The chemical problem at this site was how to cover a broad, largely hydrophobic surface, pair with an exposed strand, and accommodate the charged side chains around the rim. The target was a diguanylate cyclase domain-containing protein from Bacillus thuringiensis, and the binder was a 94-residue minibinder. All structures and binding effects described here came from prediction, not from laboratory measurement.

Target sequence: MKQQQEEINYLAFHDTVTEIGNRIFFQQELDRSIKRVQKTQDKFGLLYIDLNRFKTINDTLGHSIGDRVLKEVAKRFRTCLSPTIPLARIGGDEFAIIVHNQTEQQLLNLCKTLFLITEEPFVVNQHSFYLSLSIGIAVYPFKTLFL

Starting binder: EDKLVIDIVVIEIGDDEVEVEASPGVKLDVEAEKKGDTYDIRISDEDDSVDFTAKAGSLKAYAVRARPASSSSPSSGMLEAIKPMRPAIALLLA

Backbone model:
């Protein structure tokens, strides 16, 4: 009974392909971050990440290879993040990260780290290829007085 | 090794104005029109454009991409990097 309930809770908040957080998990973490910064002088950055040309991999090599690519991407992202930093797969090739209390330079350094760890070629079932990222950041809350 | 260069576009969406800064050599056109307490924003290059809406006074947003230092124009591909900015903003406005 407890093990079955724990498995149901796990599946409700985790992406089945990559095992990182899913969209529901991420929305919950985002709501918590918004409430936290409303009670404090904190701020956070939301990083939204697309895998460029991932659809081409699925179309060319099939969804089984695509899923293994997503697993490898998630592993690489997890490697460079503290375990407490929310990391989720929001959709097919879309990932999101929340980081608190970062300067602009720290956010850009995180982006650089993410770019660098994905520069290594992806090797899946003897296929070797490269991916690139596009990253959007929104900083919340934004107020001119803290600039 | 070939060094990565990080190009950025920064958008500050203030109460009364939208300010845009971009990395050297990035050439983008930005149009912003205030409608009540929101802005309609268009960012474009020669070939394409990205449109989005944001609440006035609410956000600082960034589009970030990496290129090899040996690559061609800094503007090349920057519009593709701007596209993730839209869902980042949208998640905060929900």
């Amino acid at each position: 009974m407890k093990q079955q309930q724990e498995e149901i809770n796990y599946l409700a908040f985790h992406d089945t392909v990559t095992e990182i957080g899913n969209r529901i998990f991420f929305q919950q973490e985002l709501d918590r971050s918004i409430k936290r910064v409303q009670k404090t002088q904190d701020k956070f950055g939301l990083l939204y990440i697309d895998l460029n040309r991932f659809k081409t991999i699925n179309d060319t090599l099939g969804h089984s290879i695509g899923d293994r690519v997503l697993k490898e991407v998630a592993k690489r992202f997890r490697t460079c993040l503290s375990p407490t930093i929310p990391l989720a797969r929001i959709g097919g090739d879309e990932f999101a990260i929340i980081v608190h209390n970062q300067t602009e330079q720290q956010l850009l350094n995180l982006c650089k780290t993410l770019f660098l760890i994905t520069e290594e070629p992806f090797v899946v079932n003897q296929h070797s290829f490269y991916l690139s990222l596009s990253i959007g950041i929104a900083v919340y809350p934004f107020k001119t007085l803290f600039l | 090794e070939d060094k990565l260069v990080i190009d950025i576009v920064v958008i500050e969406i203030g109460d009364d104005e939208v300010e845009v800064e971009a990395s050297p050599g990035v050439k983008l056109d930005v149009e912003a029109e205030k409608k009540g307490d929101t802005y309609d924003i268009r960012i474009s290059d020669e070939d394409d454009s990205v449109d989005f809406t944001a609440k006035a006074g609410s956000l600082k947003a960034y589009a970030v991409r990496a290129r090899p230092a040996s690559s061609s124009s800094p503007s090349s591909g920057m519009l593709e990097a701007i596209k993730p900015m839209r869902p980042a903003i949208a998640l905060l406005l929900a």

Initially, the binder's sixth strand made backbone hydrogen bonds to target I135, I137 and V139. Its first strand lay against the target helix bearing L108, K112 and F115, while its helix covered the sheet around target L46 and Y48.

## Variant 1: first strand and helix

The prediction for I6->L with L91->Y was that binding went up. Binder L6 kept isoleucine's contacts with target K112 and F115 and also reached L108. Binder Y91 gave up leucine's packing on target L46 and Y48 but stayed against L30 and hydrogen bonded to Q27 and D31. Either change could have supplied the gain, and both were carried into the current lead.

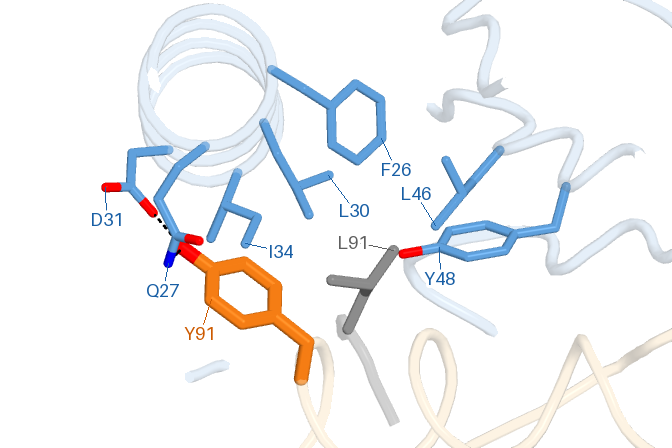
L91->Y near target Q27, L30 and D31, with the old side chain gray, the new one orange and target residues blue. Throughout, dashed lines are the polar contacts of just the one model drawn; the text counts only contacts that most of the models share.

## Variant 2: first strand and loop

For predicted binding, L6->A with G57->Y was strongly detrimental. Alanine at binder position 6 lost target L108 and F115 and only grazed K112, probably leaving hydrophobic surface uncovered. Binder Y57 found no stable partner, and replacing a flexible loop glycine may have carried its own cost. Neither change was kept.

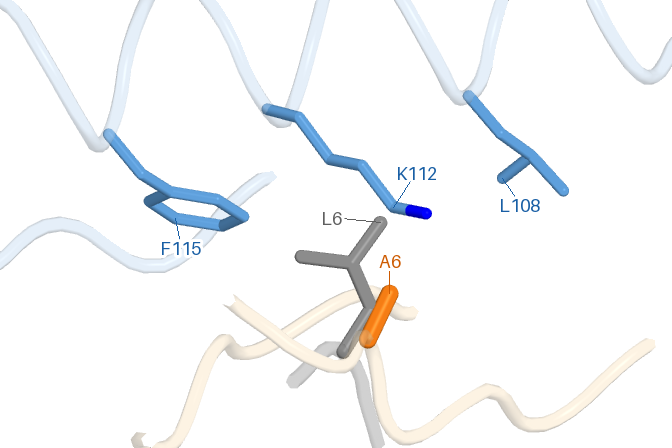
L6->A beside target L108, K112 and F115.

## Variant 3: loop, pairing strand and helix

Together, D2->E, R65->K and P84->A amounted to a predicted upgrade. Binder E2, a methylene longer than aspartate, formed a salt bridge with target K112. Where arginine had only rested on target S134, binder K65 added hydrogen bonds to N52, S134 and the L133 backbone. Binder A84 settled against target S134. All three joined the current lead, their separate contributions unresolved.

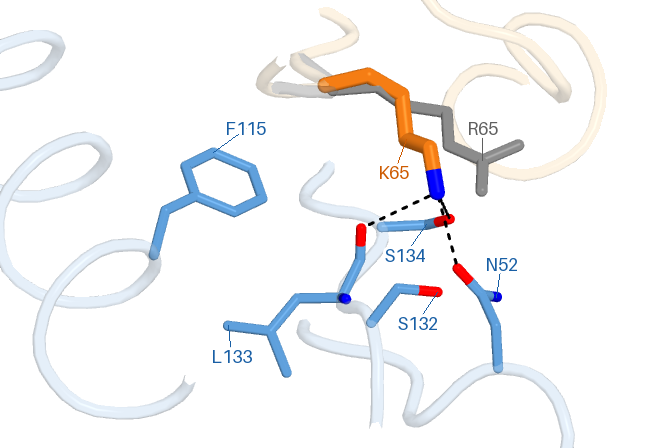
R65->K beside target N52, L133 and S134.

## Variant 4: alanines 66 and 81

The A66->G, A81->L variant's modelled grip was looser than the current lead's. Binder G66 nearly lost target F115, and glycine generally destabilizes strands. Binder L81 gained packing on target Y48, S134 and I135, but binder K65 lost its bond to target N52 and the first strand shed some contacts. The added bulk apparently failed to compensate, and the pair was dropped.

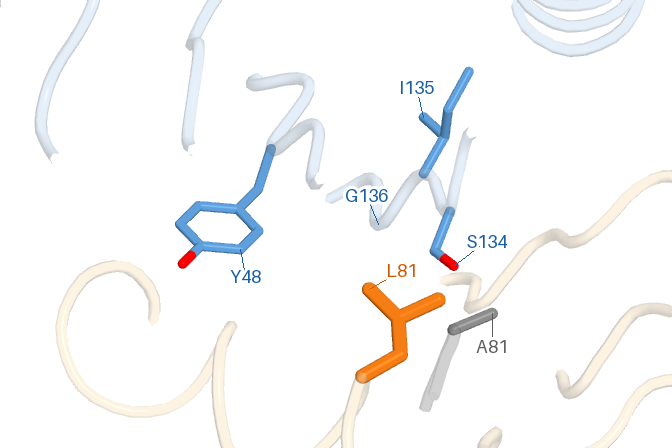
A81->L beside target Y48, S134 and I135.

## Variant 5: helix position 87

With P87->K, predicted binding went up. The binder's lysine packed on target Y48, as proline had, and added a salt bridge to E94. Replacing proline also restored a backbone NH, which may have helped the helix settle; binder A84 now met target I135, and binder Y91 met L46. The gain could have come from the backbone as much as from the charge. This variant became the current lead.

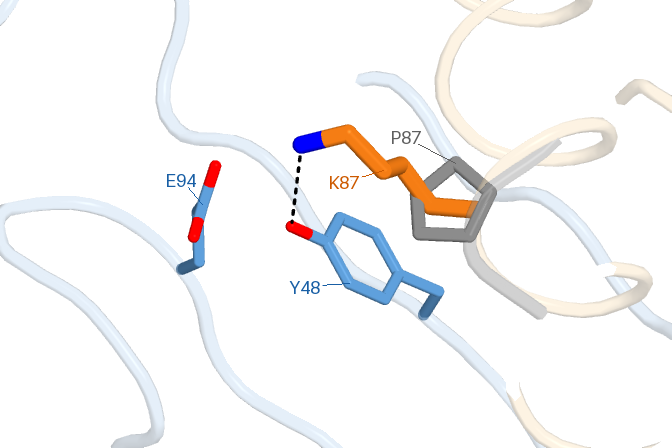
P87->K beside target Y48 and E94.

## Variant 6: positions 60, 61 and 87

The computed call for K60->L, A61->L and K87->Y was that binding went down. Binder L60 kept the backbone bond to target V139 but could not replace lysine's salt bridge to E104. Binder L61 touched target A138 just as alanine had, while binder Y87 held neither Y48 nor E94. Lost contacts at either 60 or 87 could explain the decline, and the current lead stood.

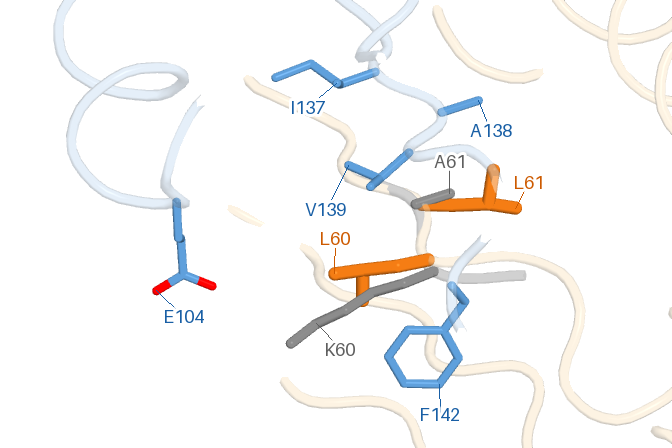
K60->L and A61->L near target E104, A138, V139 and F142.

## Variant 7: along the pairing strand

K60->D, V64->A and K65->M were together predicted to be highly detrimental. Binder D60 swapped the salt bridge with target E104 for one with K143. Binder A64 no longer reached target C111, and binder M65 lacked the amino group that had bonded to N52, L133 and S134. Backbone pairing survived at 60 and 64, suggesting that it was insufficient without suitable side chains. The set was discarded.

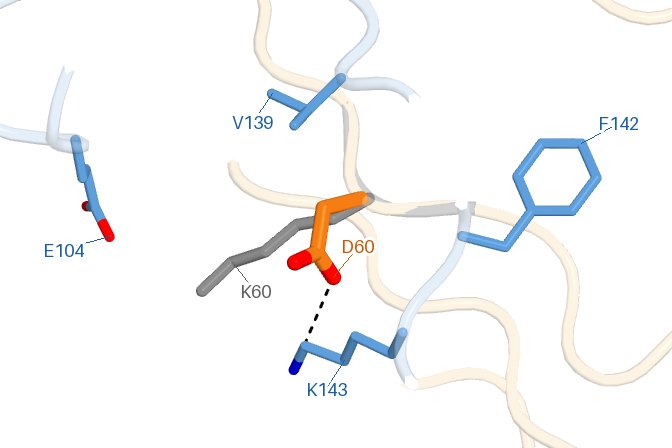
K60->D near target E104, V139 and K143.

## Variant 8: another side chain at 87

K87->V was best read as neutral for predicted binding. The binder's valine retained packing on target Y48 while giving up the salt bridge to E94. That bridge therefore looked dispensable, and the earlier gain may have owed more to removing proline. Lysine remained in the current lead.

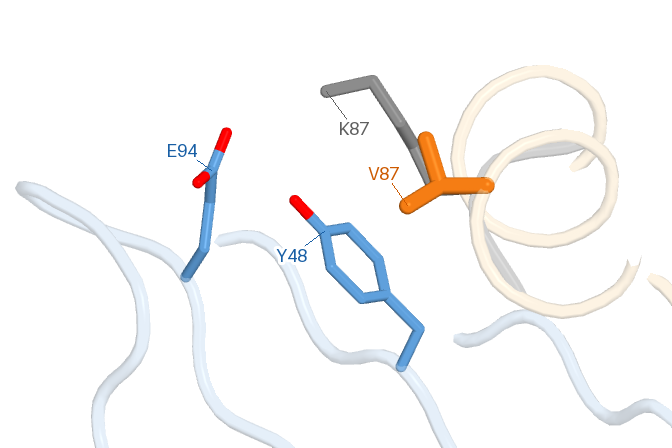
K87->V beside target Y48 and E94.

## Variant 9: positions 2, 63 and 80

The E2->Q, A63->R, E80->I variant was predicted to hold the target far more loosely. Uncharged binder Q2 lost the salt bridge to target K112. Binder R63 hydrogen bonded to target S134, while binder K65 lost its bonds there and to N52 and L133, possibly through competition. Binder I80 removed a like-charge approach to target D50 but made no lasting contact. None was retained.

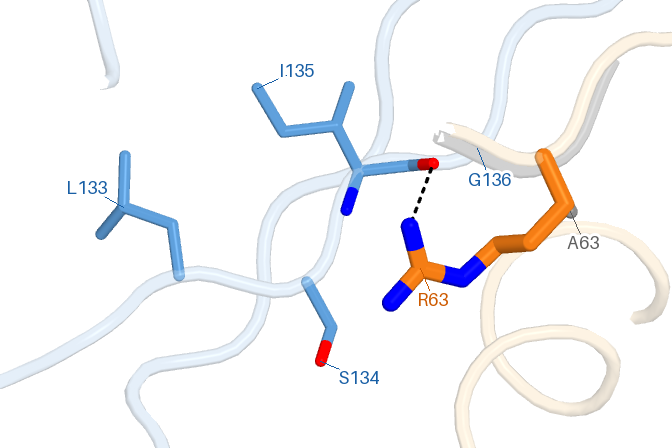
A63->R near target L133, S134 and I135.

## Variant 10: both strands

With L4->Q, A61->W and K65->L, modelled binding fell sharply. Polar Q4 on the binder kept target F115 but lost L116 and E119, and binder L65 could not reproduce lysine's hydrogen bonds. Binder W61 left target A138 and only brushed I137. Its bulk may have disturbed the strand pairing, since binder K60 lost its backbone bond to target V139. The current lead stayed.

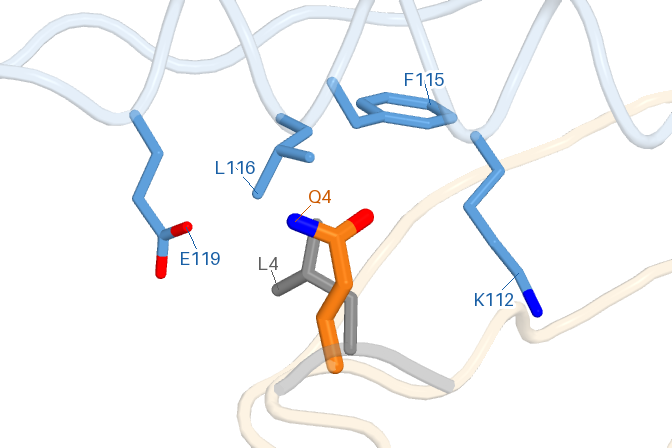
L4->Q beside target F115, L116 and E119.

## Variant 11: positions 59, 88 and 89

For L59->V, A88->W and I89->W, the prediction was binding well down. Binder W88 packed on target F26, L30, L46, Y48 and I90, where alanine had made only glancing contact, but binder V59 and W89 stayed peripheral. Binder A84, Y91 and L92 each lost packing, so the large rings may have wedged the helix out of position. The changes were set aside.

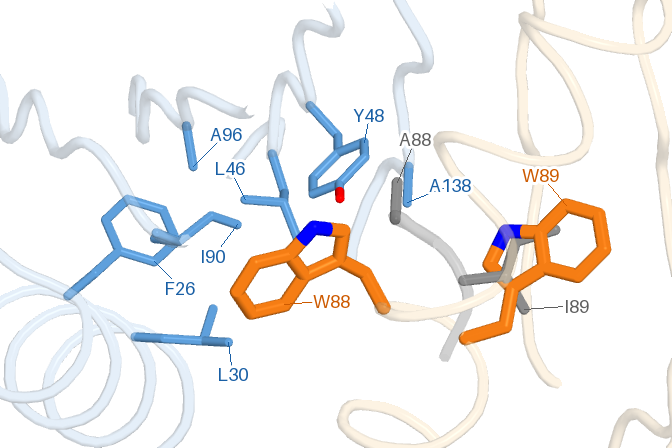
A88->W and I89->W near target F26, L30, L46, Y48 and A138.

## Variant 12: added positive charge

In the prediction, L59->K, E80->R and A81->R were jointly detrimental. Binder R80 turned the like-charge approach to target D50 into a salt bridge and bonded to N52 and S134, while binder R81 bonded to the target's L133 backbone. Binder K65 lost those same hydrogen-bond partners, so the arginines seemed to displace an existing network. Binder K59 hardly engaged the target. None went forward.

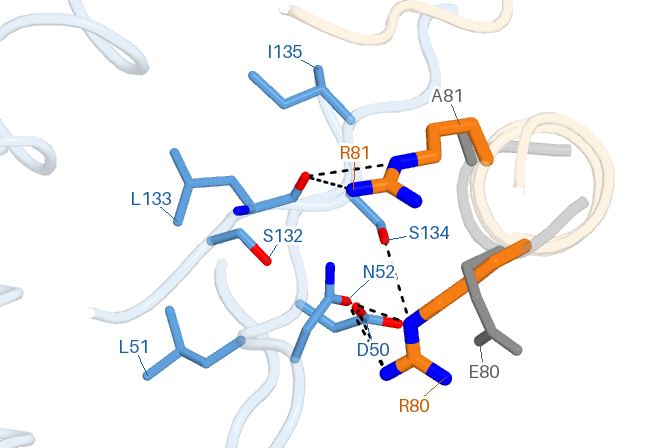
E80->R and A81->R near target D50, N52, L133 and S134.

## Variant 13: strand position 64

V64->F came out as a neutral change for computed binding. The binder's phenylalanine kept valine's packing on target C111 and F115 and the backbone bond to I135, and added packing on L108, I135 and I137. There was evidently room for a ring, though the contacts did not explain why it brought no gain. Valine stayed.

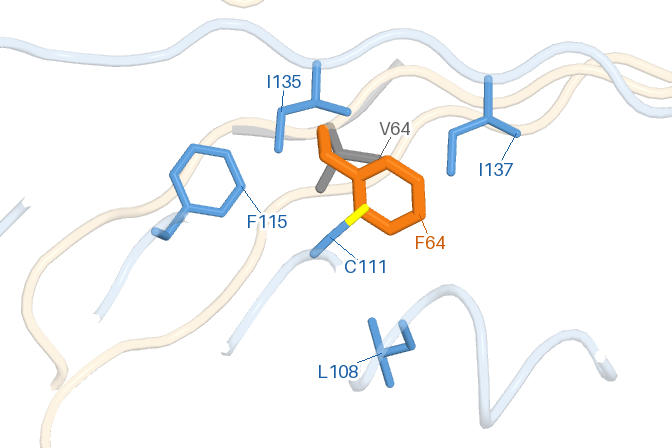
V64->F among target L108, C111, F115, I135 and I137.

## Variant 14: aromatics at 57 and 66

The G57->W, A66->Y variant's expected grip was looser than the current lead's. Binder Y66 kept alanine's contact with target F115 and added packing and a hydrogen bond to E119. Binder W57, like the earlier tyrosine, found no consistent partner. The contacts offered no clear cause, although losing the loop glycine was a possibility. Both were dropped.

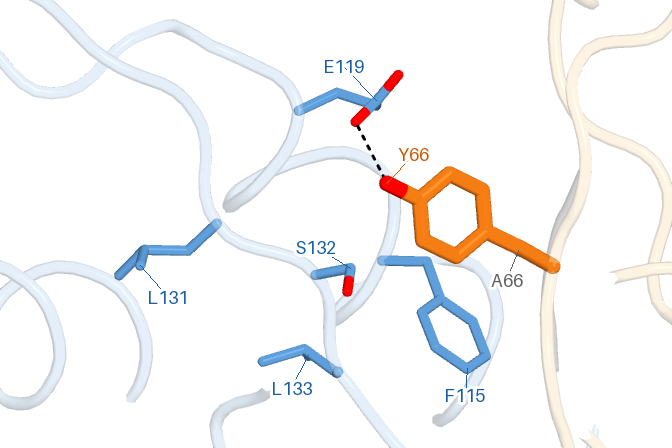
A66->Y beside target F115 and E119.

## Variant 15: branched side chains at 4 and 91

With L4->I and Y91->V, predicted binding stayed about level. Binder I4 held target F115 and L116, trading E119 for K112. In the current lead, binder Y91 had come to pack on target F26, L30, L46, Y48 and I90; valine kept F26, L46 and Y48. Hydrophobic coverage appeared sufficient here without a ring, and the current lead was unchanged.

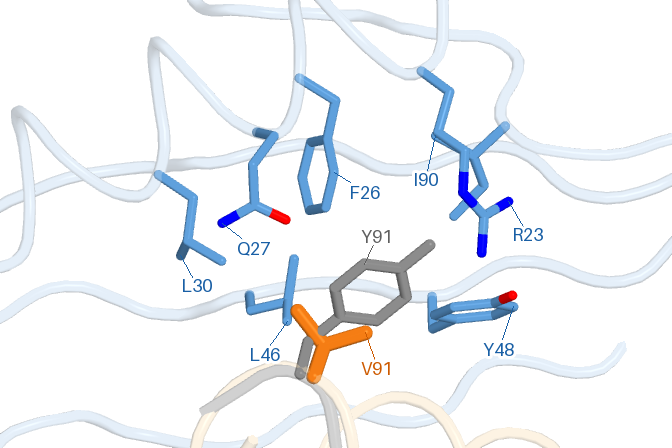
Y91->V near target F26, L30, L46, Y48 and I90.

## Variant 16: positions 66, 87 and 91

The modelled call for A66->L, K87->F and Y91->D was that binding declined. Binder D91 gained a salt bridge to target R23 and a hydrogen bond to Y48 but abandoned F26, L30, L46 and I90, plausibly a poor trade on a greasy patch. Binder F87 kept target Y48 without the E94 bridge. Binder L66 stayed on target F115, which binder L4 lost. The set was not adopted.

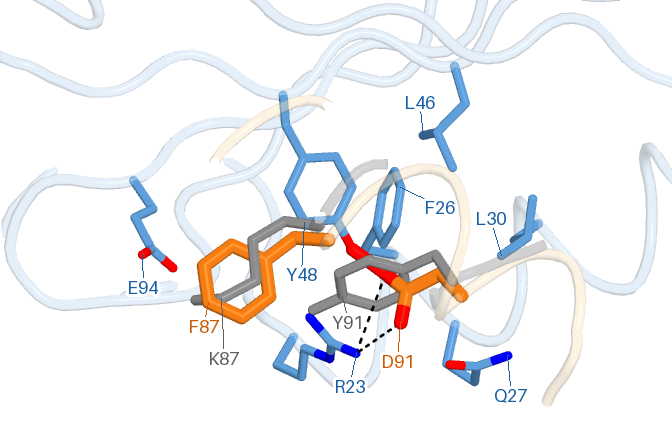
Y91->D and K87->F near target R23, L46, Y48 and E94.

## Variant 17: strand position 12

For predicted binding, E12->Y was essentially neutral. The binder's glutamate had rested on target F142, whereas tyrosine made no persistent contact. Binder L59, L92 and L93 picked up F142 instead, suggesting that this edge could be covered in several ways. The change was not kept.

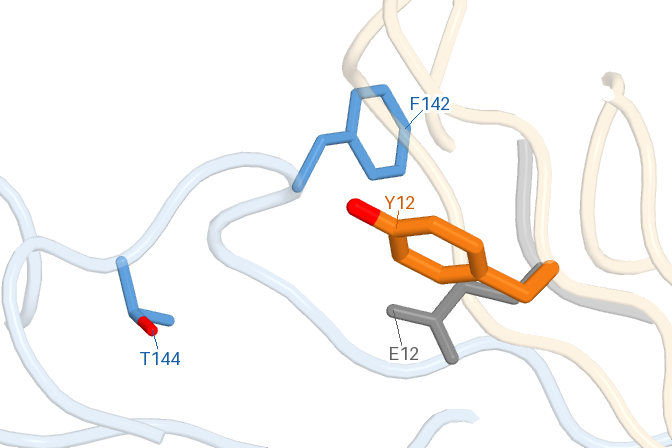
E12->Y near target F142 and T144.

## The resulting design

The best design overall was variant 5, carrying D2->E, I6->L, R65->K, P84->A, P87->K and L91->Y. It was predicted to bind far better than the start, with a confidently modelled interface.

Final binder: EEKLVLDIVVIEIGDDEVEVEASPGVKLDVEAEKKGDTYDIRISDEDDSVDFTAKAGSLKAYAVKARPASSSSPSSGMLEAIKAMRKAIAYLLA

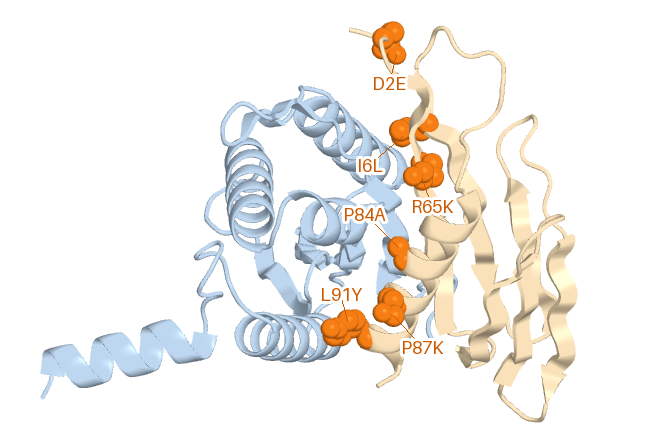
The final complex, with the target pale blue, the binder pale orange and side chains that differ from the start as orange spheres.

## What the predictions favored

The predictions favored a binder strand paired with target I135, I137 and V139, flanked by hydrophobic packing. Binder positions 4, 6 and 64 suited nonpolar side chains larger than alanine around target F115, with I8 covering L108. Across the sheet, tyrosine or valine at binder 91 covered target F26, L46 and Y48, and L92 covered F44 and Y140. Lysine or valine served at binder 87, against target Y48.

At the rim, the favored design paired binder E2 with target K112, binder K60 and Y62 with target E104, and binder K65 with target N52, L133 and S134. Every variant that lost K65's hydrogen bonds was predicted to bind worse, though always with several changes at once.

With the same caveat, the predictions argued against proline at binder 84, aromatics replacing G57, bulk at 61, 88 and 89, replacing A66, arginines crowding K65, and polar residues at 4 or 91 that gave up hydrophobic packing. The case against proline at 87 rested on a single-change variant. Extra contacts alone did not improve predicted binding, particularly when they displaced existing ones.